# Mutating a nanobody against a DUF5104 protein

The target is a DUF5104 domain-containing protein from Butyrivibrio sp. INlla14.

Target sequence: MDYDLYADVVIDQLIEIINARDAQKLSDCFTKEKSEENITKCNAGEILDFIEGEVLDYERVTDRIRKSNGGLFSNQYAIFFVRVYDIKTTQNEYRICYNYCYCNGDPDKEGMVSLGVSTLEDYDKGAVLYYGIPGLYISTCDNANDIEEIKTNYGEKFDNGELVPLEN

Starting nanobody, numbered sequentially along the chain: QVQLVESGGGLVQPRGSLRLSCAASGFTPLIIYTSWYRQAPGKEREMVSTITYNSKNINYSDSVKGRFTISRDNAKNTVYLHMNSLKPEDTAVYYCNALANSQNPWGQGTQVTVSS

Every structure and outcome here is a computer prediction, not a laboratory measurement.

## Leu30 to Pro and Asn101 to Tyr

The binder's Leu30, in CDR1, rests against target Val10, Gln13, Cys29 and Tyr100. Its Asn101, in CDR3, hydrogen-bonds to target Tyr100 and touches Glu110.

Following these mutations, the predicted complex is far less stable than the starting one, which remains the running best. The mutant cannot be placed reliably. Proline may cover leucine's patch poorly, or tyrosine may crowd CDR3.

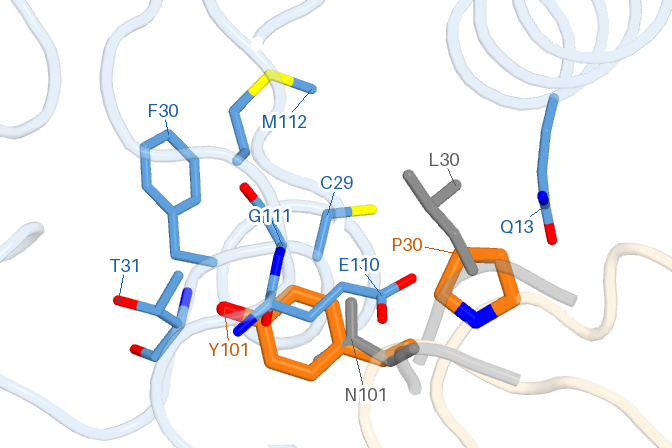
Leu30 to Pro and Asn101 to Tyr, overlaid on the earlier pose near target Gln13, Cys29 and Glu110, with old side chains gray, new ones orange and target residues blue. Dashes in these pictures mark polar contacts in a single prediction; the text follows the consensus of the predictions, so the two can differ.

## Pro29 to Trp and Ile31 to Asp

In CDR1, Pro29 grazes target Gln13 and Asp28, while Ile31 hydrogen-bonds through its backbone to Gln13.

When both mutations are applied, contact with the target should weaken, so neither is kept. The pose is uncertain. Tryptophan may be too bulky, or aspartate unwelcome on an acidic target.

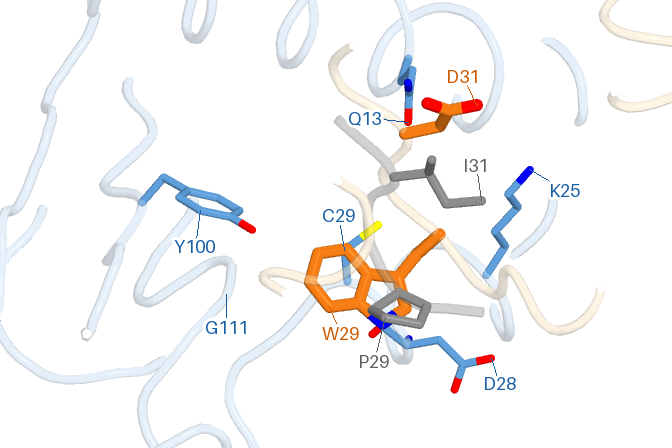
Pro29 to Trp and Ile31 to Asp near target Gln13, Asp28 and Cys29.

## Leu30 to His and Lys56 to His

Leu30 covers the patch around target Val10, and Lys56 in CDR2 forms a salt bridge with target Asp12.

This mutant is predicted to bind much less tightly than the running best and is dropped. No dependable pose emerges. Histidine is more polar than leucine and, being mostly neutral, a poor substitute for lysine, so either mutation could be responsible.

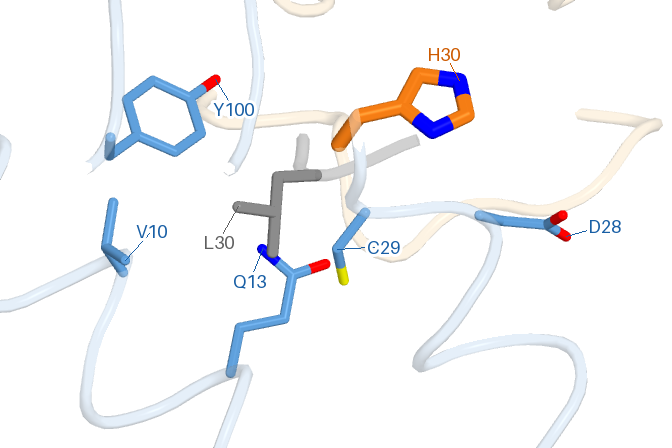
Leu30 to His, overlaid on the earlier pose near target Val10, Gln13, Cys29 and Tyr100.

## Asn101 to Phe and Ser102 to His

Asn101 hydrogen-bonds to target Tyr100, and Ser102 to target Glu110 through its own backbone. Both lie against Glu110.

Carrying these mutations, the nanobody is expected to be a far weaker binder than the running best, which stands. Its placement is unresolved, but adjacent rings may overfill the space beside CDR3.

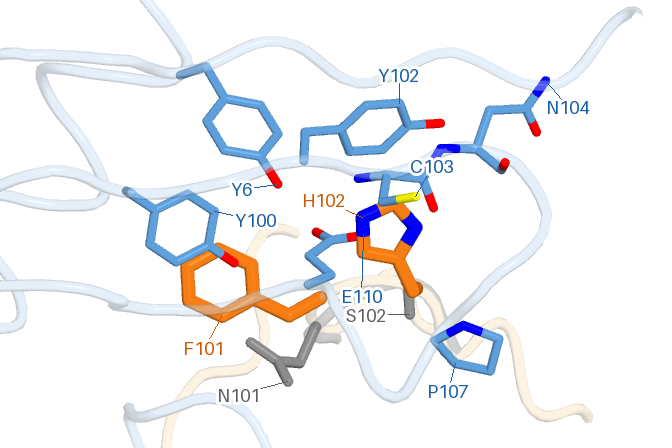
Asn101 to Phe and Ser102 to His, overlaid on the earlier pose near target Tyr100, Tyr102 and Glu110.

## Thr52 to Val and Ser102 to Tyr

Thr52 in CDR2 touches target Leu5 and Val9, both helical residues. Ser102 sits against target Glu110.

In predicted binding, the advantage goes to the running best, and the mutant is discarded without a trustworthy pose. Valine preserves threonine's shape, which makes the bulky tyrosine the likelier cause, though neither is tested alone.

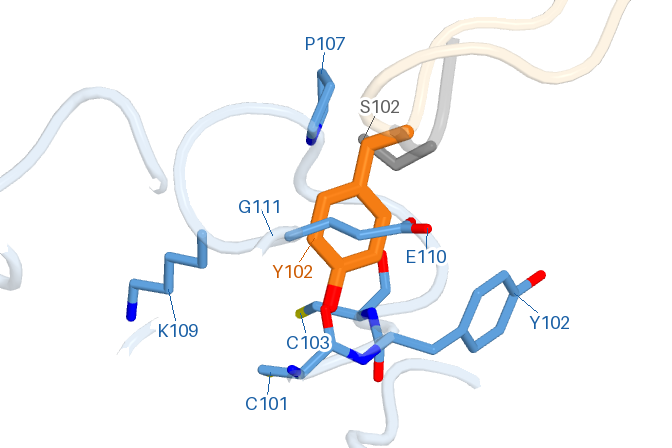
Ser102 to Tyr, overlaid on the earlier pose near target Tyr102, Pro107 and Glu110.

## Leu99 to Asp and Asn101 to Gly

In CDR3, Leu99 leans on target Tyr6, while Asn101 contacts target Tyr100 and Glu110.

Following these mutations, the modelled complex is more stable, and this mutant becomes the running best. Asp99 hydrogen-bonds to target Tyr6, Gly101 only brushes target Tyr102 and Glu110, and the binder's Ile32 gains contact with target Val9. The polar bond may help, or glycine may let the loop settle; their effects cannot be separated.

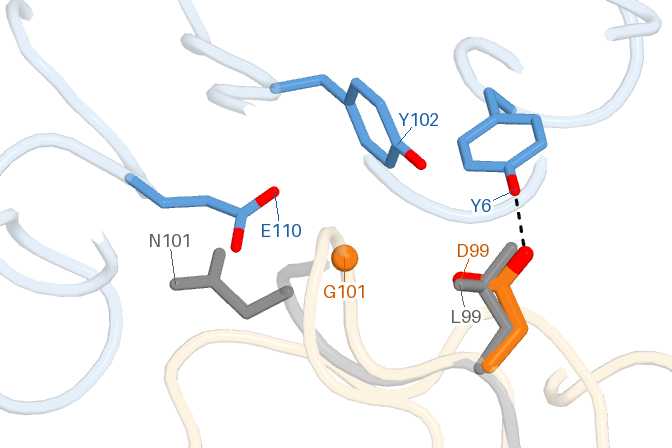
Leu99 to Asp and Asn101 to Gly near target Tyr6, Tyr102 and Glu110, with the old binder overlaid on the new pose.

## Gly101 to Thr and Ser102 to Ala

Gly101 makes little contact, whereas Ser102 now touches target Asn104 and hydrogen-bonds to Glu110 through both backbone and side chain.

With these mutations applied, binding is expected to weaken, and the running best is unchanged. The pose is unreliable. Branched threonine may restrict the loop, and alanine lacks serine's hydroxyl.

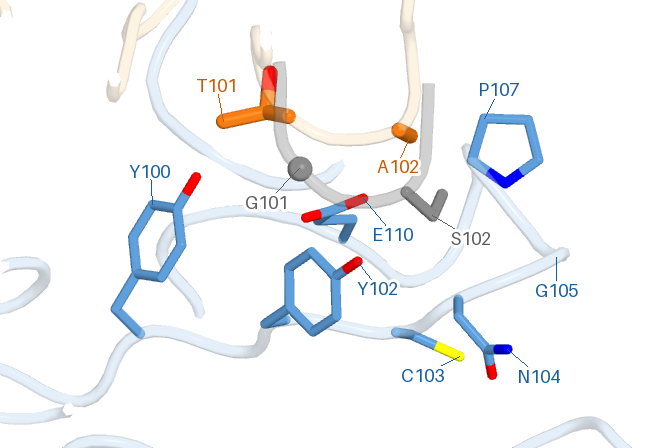
Gly101 to Thr and Ser102 to Ala near target Tyr102, Asn104 and Glu110.

## Tyr53 to His and Gly101 to Arg

Tyr53 in CDR2 lies along target Gln13 and Glu16, hydrogen-bonding to the latter. Gly101 skims target Tyr102 and Glu110.

The mutant is predicted to bind far less tightly than the running best and is set aside. It finds no convincing pose. Histidine may fall short of Glu16, and arginine may not fit despite the acidic Glu110 nearby.

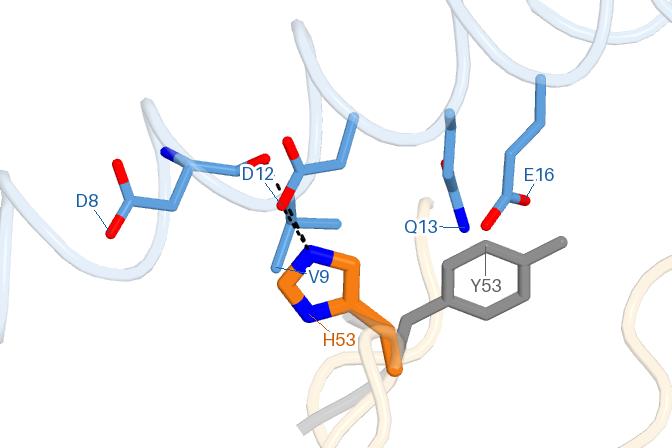
Tyr53 to His near target Asp12, Gln13 and Glu16.

## Gly101 to Tyr

The binder's Gly101, only lightly touching target Tyr102 and Glu110, changes alone.

Carrying tyrosine here, the nanobody is probably a much weaker binder in the model, so glycine stays. No reliable pose is found. This single mutation suggests that position 101 lacks room for a ring or needs a flexible backbone, consistent with the earlier aromatic mutants.

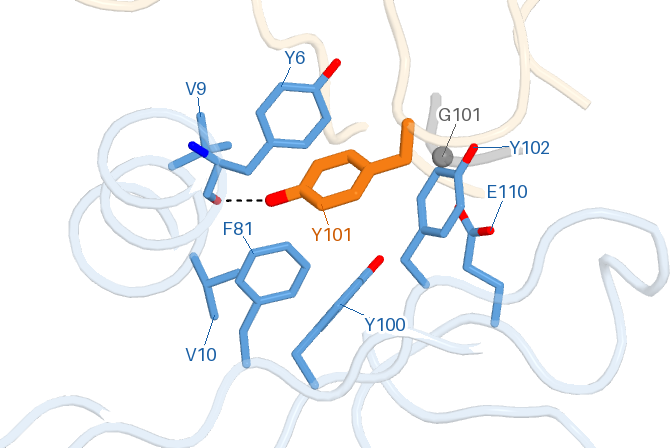
Gly101 to Tyr near target Tyr6, Tyr100, Tyr102 and Glu110.

## Pro29 to Asn

In the running best, Pro29 of CDR1 rests on target Cys29.

The comparison of predicted binding favors the mutant, which becomes the running best. Asn29 hydrogen-bonds to target Glu110. The binder's Asp99 gains contact with target Tyr102, while its Ile32 leaves Val9. Asparagine can donate hydrogen bonds, as proline cannot, and frees the backbone; either could explain the gain.

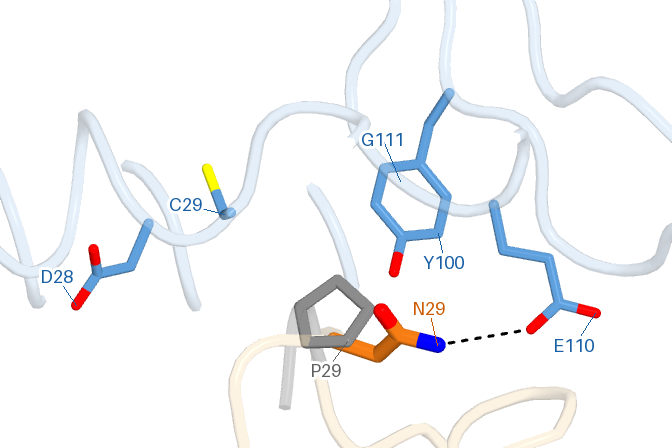
Pro29 to Asn near target Asp28, Cys29 and Glu110.

## Asn29 to Gln and Gly101 to Pro

Asn29 hydrogen-bonds to target Glu110, which Gly101 lightly touches along with Tyr102.

Following these mutations, the computed complex is much less stable, and both are rejected. Gln29 loses the bond and merely skirts the target around Cys29 and Glu110. Pro101 presses against target Tyr100 and Glu110, and the binder's Lys56 loses a hydrogen bond to target Tyr58. Glutamine may be too long, or proline too rigid.

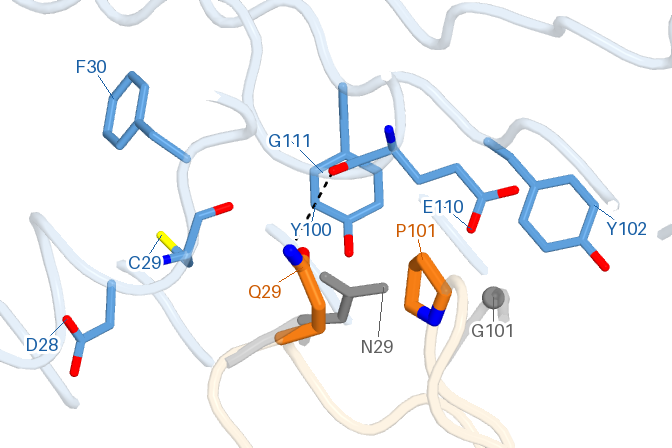
Asn29 to Gln and Gly101 to Pro near target Cys29, Tyr100 and Glu110.

## Thr28 to Arg and Asn29 to Met

In CDR1, Thr28 makes glancing contact with target Asp28 and Lys32, while Asn29 bonds to Glu110.

When these mutations are applied, the modelled hold on the target weakens, so the running best stays. Arg28 meets target Cys29 and Thr31 and hydrogen-bonds to the Phe30 backbone; Met29 lies against target Tyr100. The binder shifts: its Ile32 reaches target Leu5, its Tyr53 displaces Asn54 as a partner of target Asp12, and its Tyr33 leaves target Tyr6. The new contacts apparently do not repay those lost.

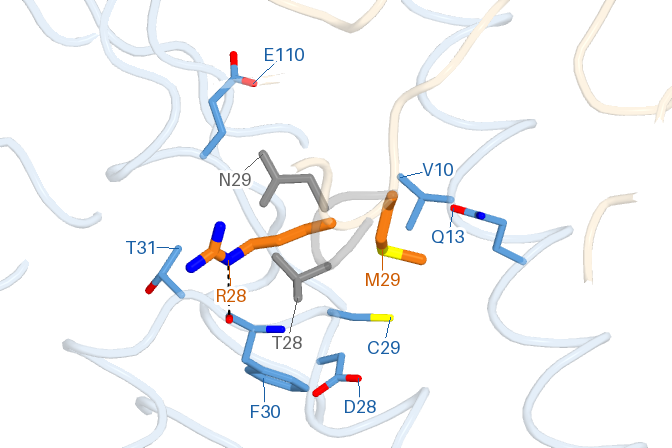
Thr28 to Arg and Asn29 to Met near target Cys29, Phe30 and Thr31.

## Asn54 to Pro and Lys56 to Glu

In CDR2, Asn54 touches target Val9 and hydrogen-bonds to Asp12. Lys56 forms a salt bridge with that aspartate and hydrogen-bonds to target Tyr58.

This mutant is expected to bind far less tightly than the running best and is not kept. Its pose is undetermined. Proline cannot donate asparagine's bond, and glutamate would likely repel Asp12.

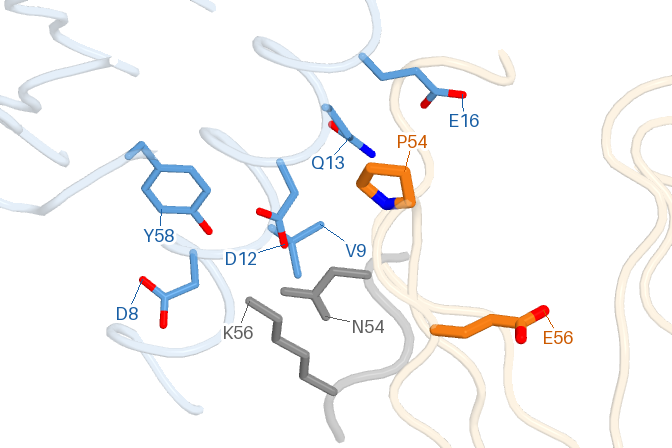
Asn54 to Pro and Lys56 to Glu near target Val9, Asp12 and Tyr58.

## Asp99 to Lys and Ser102 to Gly

The binder's Asp99 now touches and hydrogen-bonds to target Tyr102, while its Ser102 hydrogen-bonds to target Glu110.

Carrying these mutations, the nanobody is predicted to be a stronger binder and becomes the running best. Lys99 lies along target Tyr102, bonds to its backbone and forms a salt bridge with Glu110. Gly102 just grazes target Pro107 and Glu110. The binder's Ile32, Tyr33 and Thr52 gain contact with target Tyr100, Tyr102 and Tyr6, respectively, although Lys56 loses its bond to target Tyr58. The salt bridge plausibly compensates for serine's lost bonds, but glycine's flexibility may also contribute.

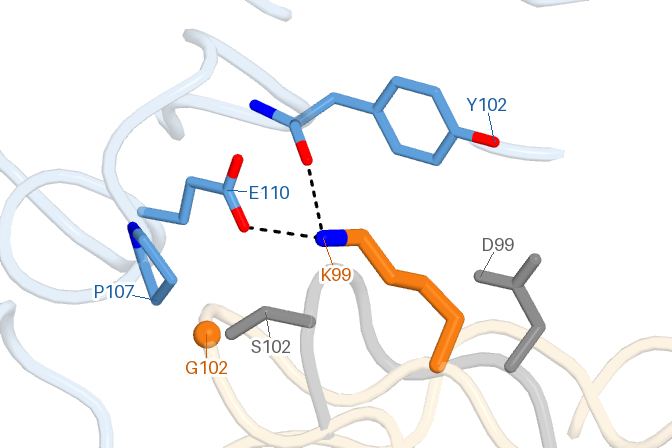
Asp99 to Lys and Ser102 to Gly near target Tyr102, Pro107 and Glu110.

## Leu30 to Ser and Ile32 to Val

In CDR1, Leu30 contacts target Val10, Gln13 and Cys29, and Ile32 contacts target Tyr6 and Tyr100.

Predicted binding strongly favors the running best, so both mutations are dropped. The mutant has no credible pose. Both side chains shrink, probably leaving hydrophobic surface poorly covered.

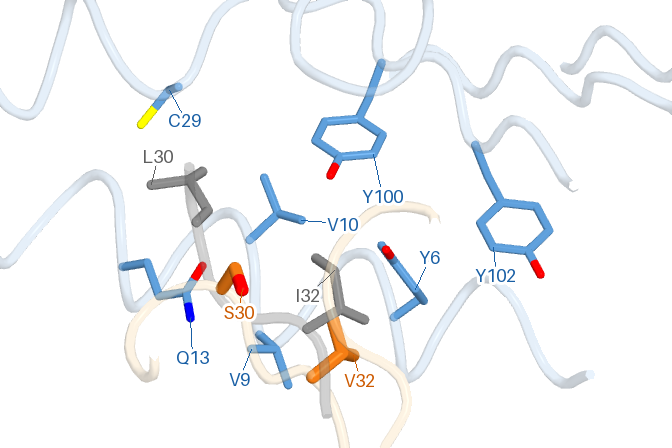
Leu30 to Ser and Ile32 to Val near target Tyr6, Val10, Cys29 and Tyr100.

## Tyr33 to Arg and Tyr53 to Arg

Tyr33 in CDR1 sits against target Tyr6 and Tyr102. Tyr53 in CDR2 spans target Val9, Gln13 and Glu16, hydrogen-bonding to the glutamate.

Following these mutations, the predicted complex is far less stable, and the running best holds. The pose is again uncertain. Positive charge apparently cannot replace the fit of one or both rings, even on an acidic target.

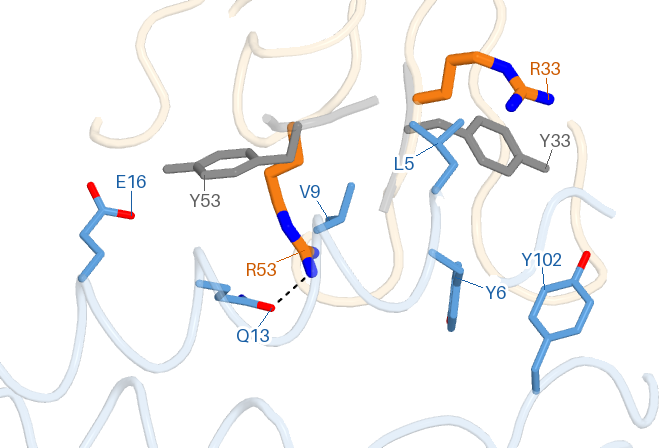
Tyr33 to Arg and Tyr53 to Arg near target Tyr6, Glu16 and Tyr102.

## What this target wants from a binder

The best design overall carries Asn29, Lys99, Gly101 and Gly102. It is predicted to bind far better than the start, with a confidently modelled interface.

Final sequence: QVQLVESGGGLVQPRGSLRLSCAASGFTNLIIYTSWYRQAPGKEREMVSTITYNSKNINYSDSVKGRFTISRDNAKNTVYLHMNSLKPEDTAVYYCNAKAGGQNPWGQGTQVTVSS

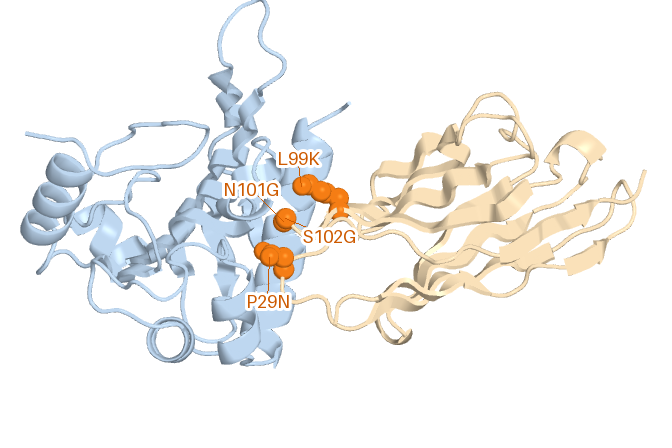
The final complex, with the target pale blue, the binder pale orange and side chains that differ from the start as orange spheres.

In CDR1, the predictions favor hydrophobic Leu30 and Ile32 and aromatic Tyr33, covering target Tyr6, Val10, Cys29, Tyr100 and Tyr102, while the Ile31 backbone bonds to target Gln13. Position 29 does best with compact, polar asparagine. In the final model it rests on target Cys29, so its earlier bond to Glu110 may not be essential.

In CDR2, they favor retaining Tyr53 to pair with target Glu16, and Asn54 and positively charged Lys56 to pair with target Asp12. The binder's Thr52 and Asn57 add contact with the helix bearing target Leu5, Tyr6 and Val9.

In CDR3, they favor Lys99 reaching target Glu110, with glycine at 101 and 102. The Gly101 backbone hydrogen-bonds to target Tyr100.

The predictions disfavor bulk at binder positions 101 and 102, long side chains at 29, smaller or polar replacements for Leu30, loss of the tyrosines at 33 and 53, and negative charge facing target Asp12. Only Pro29 to Asn and Gly101 to Tyr are tested singly, so the other preferences are inferences from paired mutations and modelled contacts.